# Nanobody recognition of tRNA-dihydrouridine synthase C

The target is tRNA-dihydrouridine synthase C from Clostridium acetireducens DSM 10703.

Target sequence: MLGRGLVANPGIINEIKNNAHIDKKVLKDFHDEILNKYIELFNEDRNAMFRMKELWGYMISIFSDNKKYAKKIKKSQKLRDYNEAVLSLFREQEIIKGAGLFTTL

Starting nanobody, numbered sequentially rather than by an antibody scheme: EVQLQASGGGLVQAGGSLRLSCAASRSIIELYTPGWYRQAPGKQRELVASINWEGTTNYPDSVKGRFAISRDNAENTVYLQMNSLKPEDTAVYYCNTKISSNREFWGQGTQVTVSS

Modelled complex:
């Protein structure tokens, strides 16, 4: 069961990338659960954001045309800016379906 | 943890308007699905409005066209505009936000009383 009690790691991301049934809703629910766990774990938004940026190092390759959004996520300093960057990615880009492993730059 | 604070309740005459506010302690309302619920004495809590990250709203027929949910992401605040109020709208109003199918947070209630 994705989301509950999970902390992001490469093994979980690989399972997501290889799941032929994943869609943006499932991926966003996963993201939102992980963010909430970091928000609970860290009193400061900055610390939660640093962990989420690490997650995006693995997750960003799931999306097509992702470089602009990866840059915005990396540069975000406030949680609101992070959220805006992530939402624009989910709104504007498609998941590369059935590709298996993805190359990350 | 995310905390939610509802405010703006009070006494209003039938036909009047009231605006409820729900302030979140962290910048998360644009990601999640905030909503408003109400509970009158002896009744079950019921949904009155929700809004998801894509802006899609949901209202029951009992309030559709009279109530409007909105959010201000810069202020971390969700609003419920209540127009054409009726005595049957009298209830304690609660805000929540859902992060996924299995996790949600609730605020404390604010009393709305609509008199004839």
């Amino acid at each position: 069961m994705l989301g509950r009690g999970l902390v992001a790691n490469p093994g979980i991301i690989n399972e997501i990338k290889n799941n032929a049934h994943i869609d943006k809703k499932v991926l966003k629910d996963f993201h939102d659960e992980i963010l909430n766990k970091y928000i609970e774990l860290f009193n400061e938004d900055r610390n939660a954001m640093f962990r989420m940026k690490e997650l995006w190092g693995y997750m960003i390759s799931i999306f097509s045309d992702n470089k602009k959004y990866a840059k915005k996520i990396k540069k975000s300093q406030k949680l609101r800016d992070y959220n805006e960057a992530v939402l624009s990615l989910f709104r504007e880009q498609e998941i590369i379906k059935g590709a298996g492993l993805f190359t990350t730059l | 943890e995310v905390q939610l604070q509802a405010s703006g309740g009070g006494l209003v005459q039938a036909g009047g308007s009231l605006r409820l506010s729900c302030a979140a302690s962290r910048s998360i309302i644009e990601l999640y699905t905030p909503g408003w619920y109400r509970q009158a004495p002896g009744k079950q809590r019921e949904l009155v409005a929700s809004i998801n990250w894509e802006g899609t709203t949901n209202y029951p027929d009992s309030v559709k066209g009279r109530f409007a949910i909105s959010r201000d992401n810069a202020e971390n605040t969700v609003y419920l505009q209540m127009n054409s109020l009726k005595p049957e709208d009298t209830a304690v109003y609660y805000c929540n936000t859902k992060i996924s199918s299995n996790r949600e947070f609730w605020g404390q209630g604010t009393q709305v009383t609509v008199s004839s």

All structures and outcomes described here are model predictions, not experimental measurements.

1. In silico, L31H with S100N should sharply lower affinity relative to the starting design, the first baseline. In CDR1, Leu31 lies against target Asn83 and Leu87, its backbone hydrogen-bonded to Lys28. In CDR3, Ser100 hydrogen-bonds to target Glu33. The mutant has no reliable pose, but a polar ring may be a poor substitute for leucine beside a hydrophobic partner.

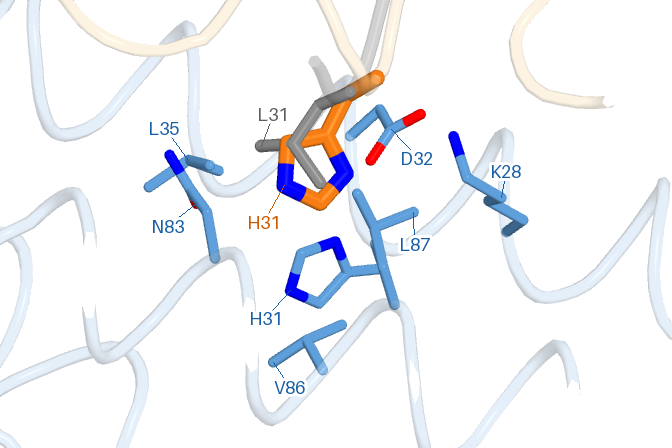
L31H near target Lys28, Asn83 and Leu87, with the old side chain gray, the new one orange and target residues blue. In every panel, a dashed line is a polar contact in that particular model; the text goes by what most predictions agree on, which may be fewer bonds.

2. Once R26N, S27T and N102H are made, the binder is expected to grip far more loosely than the baseline. Arg26 rests on target Ile39 and forms a salt bridge with Asp45, Ser27 sits against target Leu79 and Arg80, and Asn102 has no lasting contact. No dependable complex emerges. Neutral asparagine cannot preserve the salt bridge, which may contribute.

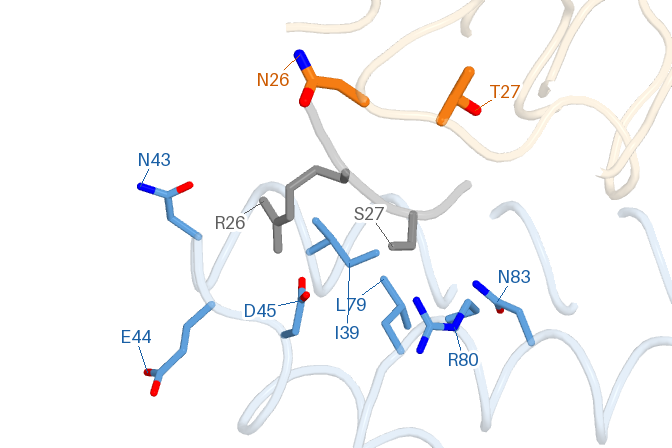
R26N and S27T near target Ile39, Asp45, Leu79 and Arg80.

3. The L31K, Y32N mutant is predicted to bind much worse. It puts a charge where leucine meets target Leu87 and removes the ring lying against target Asp32. Either could be costly, though the model cannot place the mutant with confidence.

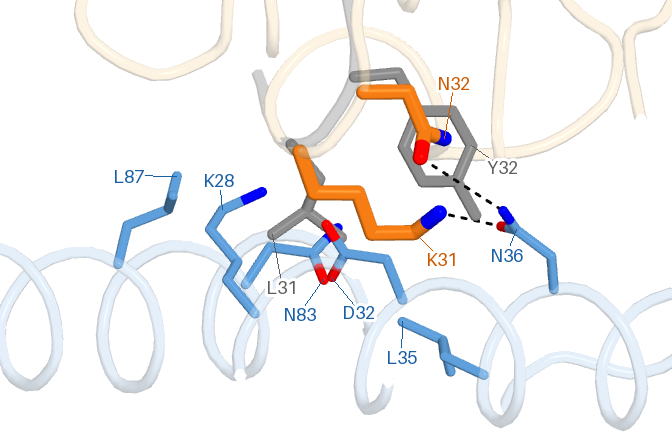
L31K and Y32N near target Lys28, Asp32 and Leu87.

4. The E30Y, F105A mutant probably binds far less strongly, according to the model. Glu30 hydrogen-bonds to target Asn83 and touches Leu87, while Phe105 in CDR3 covers target Asn36. One change adds bulk and the other removes it, and without a settled pose their effects remain unclear.

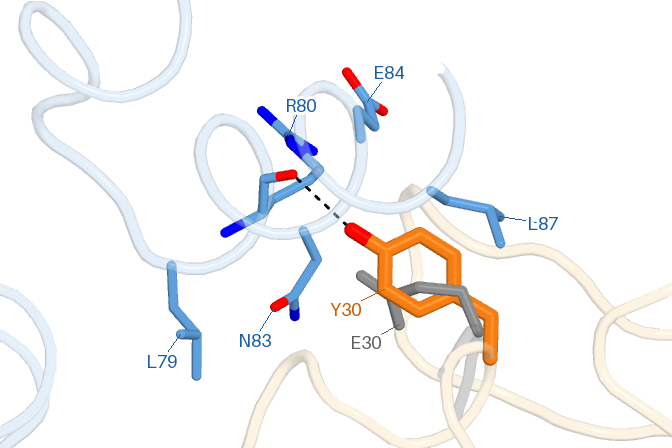
E30Y near target Asn83 and Leu87.

5. Binding is computed for R26K with F105Y, which together neither help nor hurt appreciably. Lys26 keeps arginine's contact with target Ile39 and its salt bridge to Asp45, suggesting that either long cation serves. Tyr105 adds hydrogen bonds to target Asn36 and Glu40 without evident gain. The baseline is unchanged.

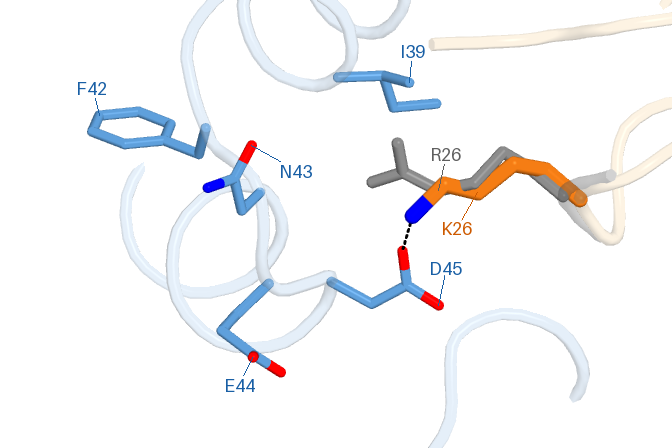
R26K near target Ile39 and Asp45.

6. The I28M, L31Y mutant is set against the baseline, and its predicted binding is far inferior. Ile28 only grazes target Ile39 and Asn83, whereas Leu31 is well engaged. The mutant's placement is uncertain; tyrosine may be too large and polar for leucine's site.

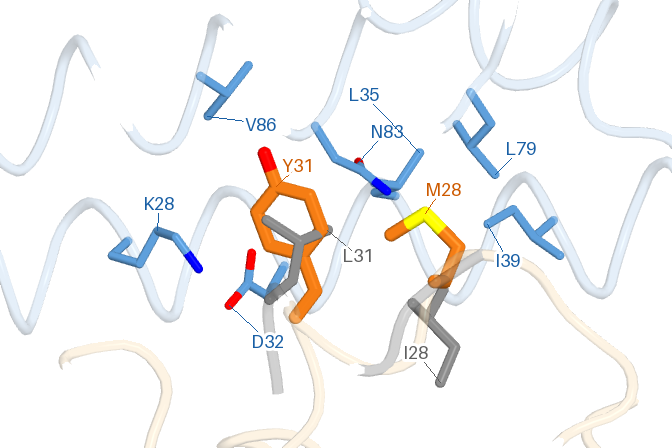
L31Y and I28M near target Ile39, Leu79 and Asn83.

7. In silico, S27G with L31F should lower affinity. Gly27 gives up serine's packing on target Leu79 and Arg80, and its backbone hydrogen bond moves from Asn83 to Arg80. Phe31 keeps leucine's contacts and reaches target Glu84, but binder Glu30 loses Asn83 and Arg26 loses Ile39. The changes appear to unseat the rest of CDR1.

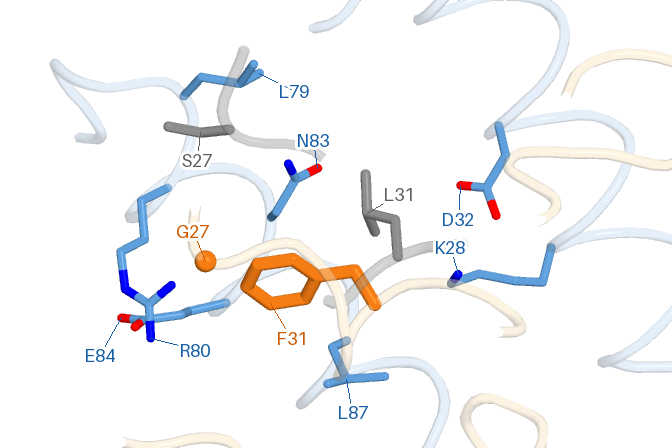
L31F and S27G near target Arg80, Asn83, Glu84 and Leu87.

8. With W53Y and F105R in place, the modelled grip is far looser. Trp53 in CDR2 spans target Lys28, Leu87, Phe90 and Arg91, while the smaller tyrosine covers only Lys28 and Leu87. Arg105 trades contact with target Asn36 for a salt bridge to Glu40. That gain seemingly cannot offset the lost aromatic coverage and the withdrawal of binder Ser27 from Leu79 and Arg80.

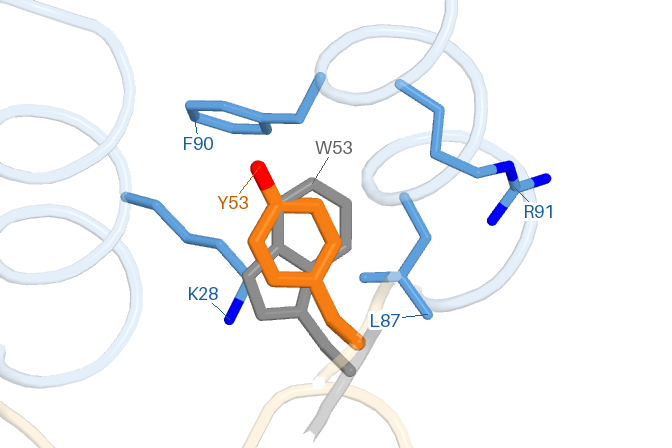
W53Y near target Lys28, Leu87, Phe90 and Arg91.

9. The E30N, Y32F, N102R mutant is predicted to bind better and becomes the baseline. Asn30 retains target Leu87 but loses Asn83, Phe32 rests on target Asp32 as tyrosine did, and Arg102 brushes target Glu33. Binder Arg26 gains a hydrogen bond to the Ile39 backbone. Removing an acid and adding a base may suit this acid-rich surface, although no single change can be credited.

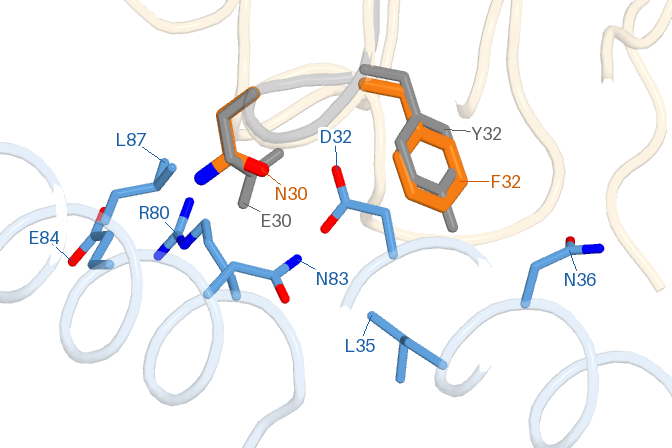
E30N and Y32F near target Asp32, Asn83 and Leu87.

10. The N30D, L31N mutant is likely, by prediction, to bind much less strongly. Asp30 makes only glancing contacts. Asn31 hydrogen-bonds to target Asn83 but abandons the packing on target His31, Asp32 and Leu87 that leucine provides in this baseline. A polar bond seems poor compensation for that hydrophobic contact.

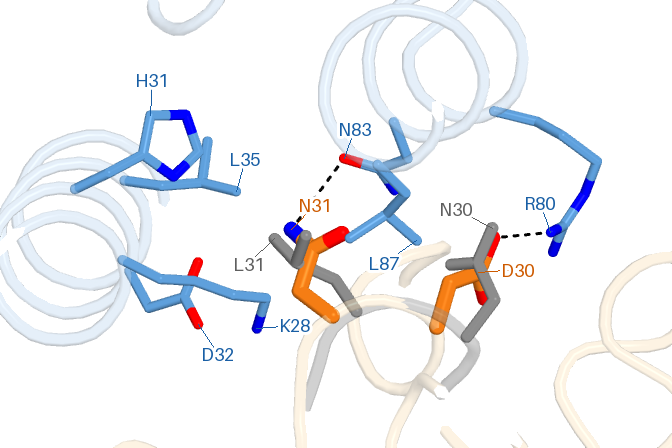
L31N and N30D near target His31, Asp32, Asn83 and Leu87.

11. Evaluated computationally, S27L, N30F and S100R together hurt binding severely. Each enlarges a small residue in contact with the target: Ser27 at Arg80, Asn30 at Leu87, and Ser100 at Asp29 and Glu33. No credible pose results. Crowding is plausible, even though arginine's charge complements the nearby acids.

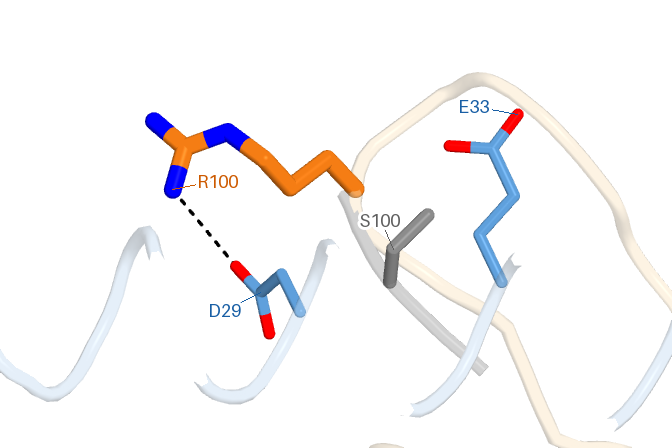
S100R near target Asp29 and Glu33.

12. Compared with the baseline, the S27I, F32A mutant shows far inferior computed binding. Isoleucine brings branched bulk beside target Arg80, and alanine strips away the ring on target Asp32. The binding geometry is unresolved, so either change may be responsible.

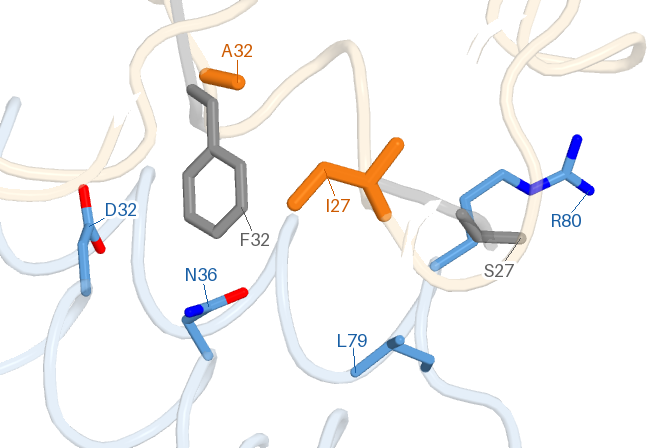
S27I and F32A overlaid on the earlier design's pose, near target Asp32, Asn36, Leu79 and Arg80.

13. In silico, S27D with N30Y should greatly lower affinity. Asp27 keeps serine's backbone bond to target Asn83 and adds a salt bridge to Arg80. Tyr30 stays on target Leu87 and hydrogen-bonds to Arg91. These favorable-looking contacts do not explain the result, though binder Arg71 now approaches the like-charged Arg91.

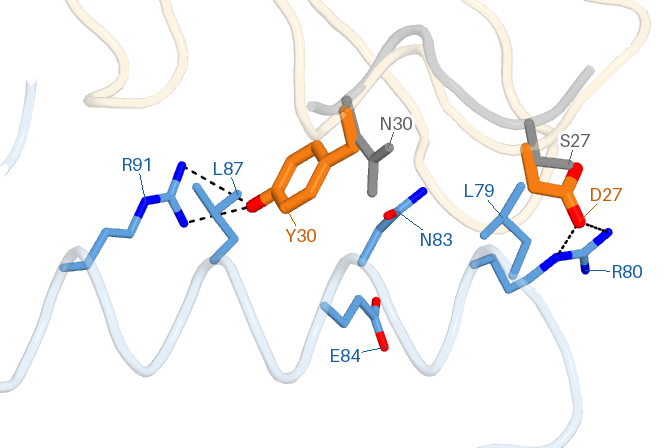
S27D and N30Y near target Arg80, Leu87 and Arg91.

14. Once I99V and F105L are made, the binder is expected to grip more tightly, and both changes are carried forward. In CDR3, Val99 keeps isoleucine's contacts with target Asp32 and Asn36 and adds Glu33, while Leu105 only skims Asn36. Binder Ser101 now hydrogen-bonds to target Asp29, and Arg102 forms a salt bridge with Glu33. The smaller side chains may let the loop settle against the acidic helix.

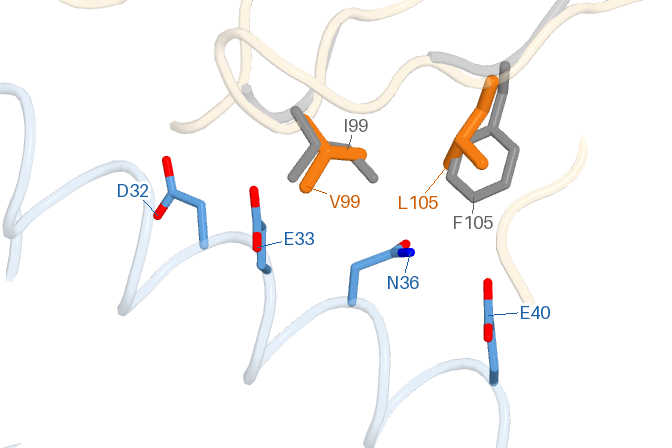
I99V and F105L near target Asp32, Glu33 and Asn36.

15. The L31I, G55D mutant binds better in the model and becomes the baseline. Ile31 keeps target Lys28, Asn83 and Leu87 but releases Asp32. Binder Asn30 shifts from Leu87 to Asn83 and the Arg80 backbone, and Phe32 gains target Leu35. Position 55 in CDR2 has no persistent contact before or after. Repacking around isoleucine is thus a plausible cause, but an indirect effect of Asp55 is not excluded.

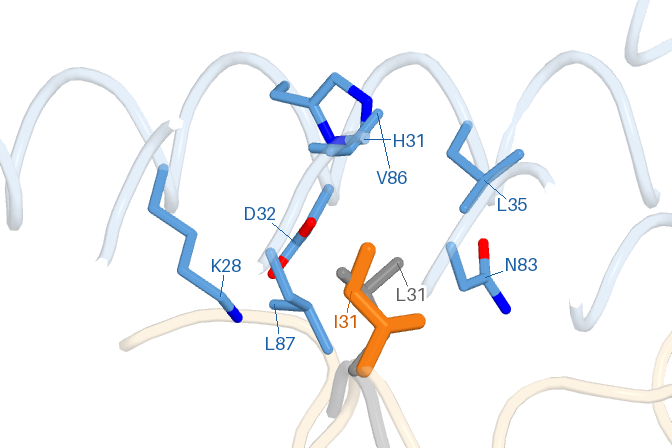
L31I near target Lys28, Asp32, Asn83 and Leu87.

16. The N30F, S100N, S101G mutant probably binds far more weakly, the model indicates. Phe30 cannot make asparagine's side-chain hydrogen bonds, and the links to target Arg80 and Asn83 disappear. Asn100 loses target Glu33, and Gly101 loses Asp29. Polar anchors vanish from CDR1 and CDR3 together, which likely explains the decline.

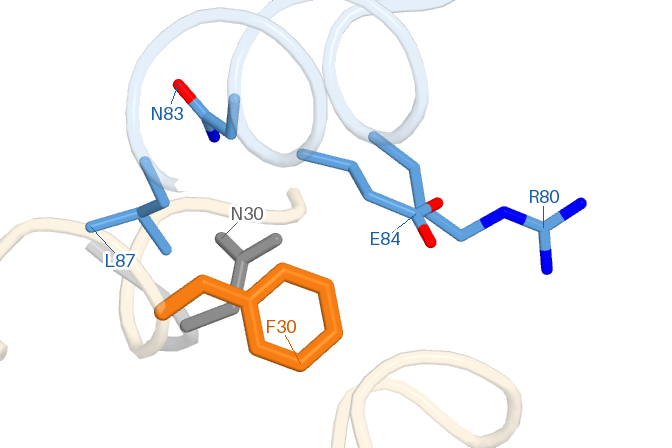
N30F near target Arg80, Asn83 and Leu87.

17. Binding is modelled for S27Y with R103S, which hurt it badly. Tyr27 still touches target Leu79 and Arg80 but lacks the backbone bond to Asn83, and binder Asn30 loses its bond to Arg80. Ser103 exchanges a salt bridge with target Glu40 for a hydrogen bond to Glu33. Both displacement of CDR1 and loss of charge pairing may matter.

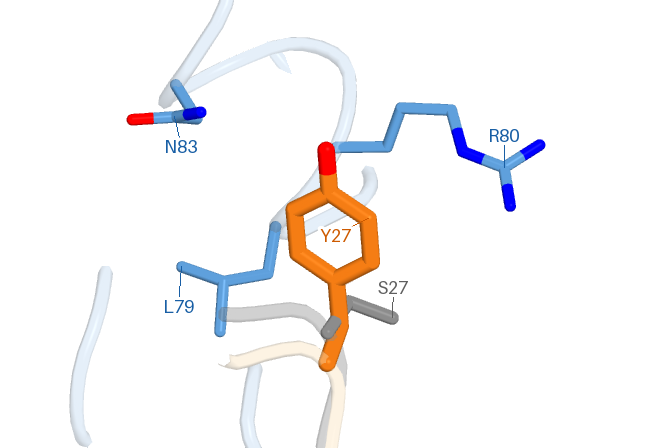
S27Y near target Leu79, Arg80 and Asn83.

18. Set against the baseline, the S27K, N30F mutant has greatly inferior predicted binding and no trustworthy pose. Ser27 and Asn30 both engage target Arg80 and Asn83. Lysine would bring a like charge beside Arg80, and phenylalanine would remove a hydrogen-bonding amide.

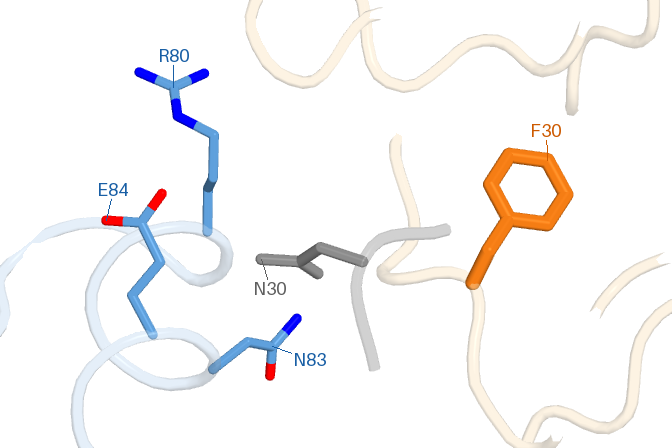
N30F overlaid on the earlier design's pose, near target Arg80, Asn83 and Glu84.

19. In silico, I31L with F32Y, both returns to starting residues, should lower affinity. Leu31 regains target His31 and Asp32, but Tyr32 keeps only Asp32, losing phenylalanine's contacts with target Leu35 and Asn36. Binder Asn30 also stops packing against Asn83. Isoleucine and phenylalanine appear to fit better as a pair.

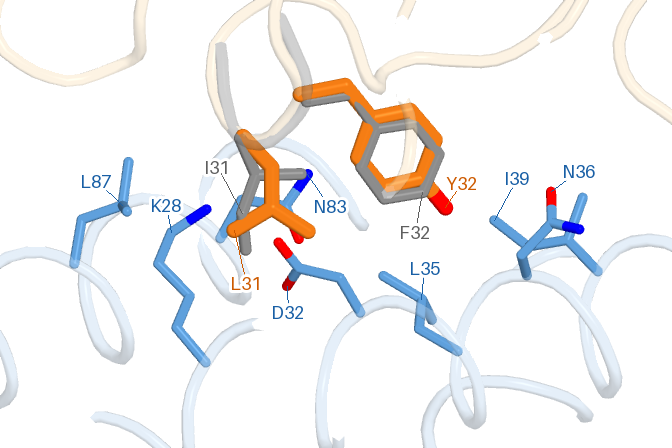
I31L and F32Y near target Asp32, Leu35, Asn36 and Leu87.

The best design is mutant 15, which carries E30N, L31I, Y32F, G55D, I99V, N102R and F105L. It has a confidently modelled interface and is predicted to bind far better than the starting nanobody.

Final sequence: EVQLQASGGGLVQAGGSLRLSCAASRSIINIFTPGWYRQAPGKQRELVASINWEDTTNYPDSVKGRFAISRDNAENTVYLQMNSLKPEDTAVYYCNTKVSSRRELWGQGTQVTVSS

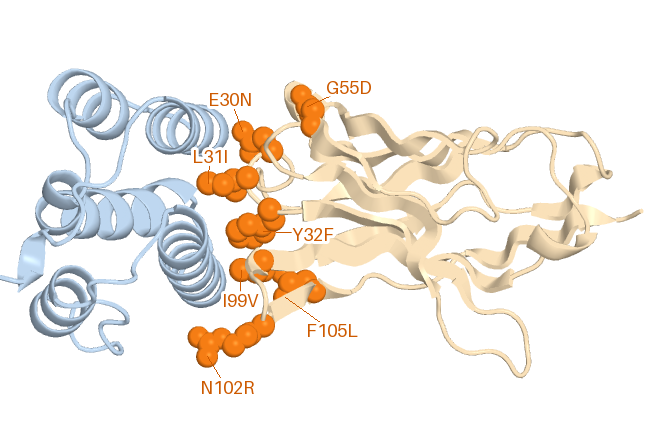
The final complex, with the target pale blue, the binder pale orange and side chains that differ from the start as orange spheres.

Against this target, the predictions favor a closely fitted CDR1. It has a long cation at 26 for target Asp45, serine at 27 beside Leu79 and Arg80, and asparagine at 30 for Asn83 and the Arg80 backbone. An aliphatic residue at 31, preferably isoleucine, meets target Leu87, and phenylalanine at 32 covers Asp32, Leu35 and Asn36. In CDR2, tryptophan at 53 spans the target patch around Leu87 and Phe90.

In CDR3, the predictions favor modest aliphatic residues at 99 and 105, serines at 100 and 101 for target Asp29 and Glu33, and arginines at 102 and 103 for Glu33 and Glu40. They disfavor replacing Ser27, placing aromatics at 30, using polar or aromatic residues at 31, and shrinking the rings at 32 or 53. Because every mutant combines changes, these preferences are inferences, firmest where a pattern recurs at the same position.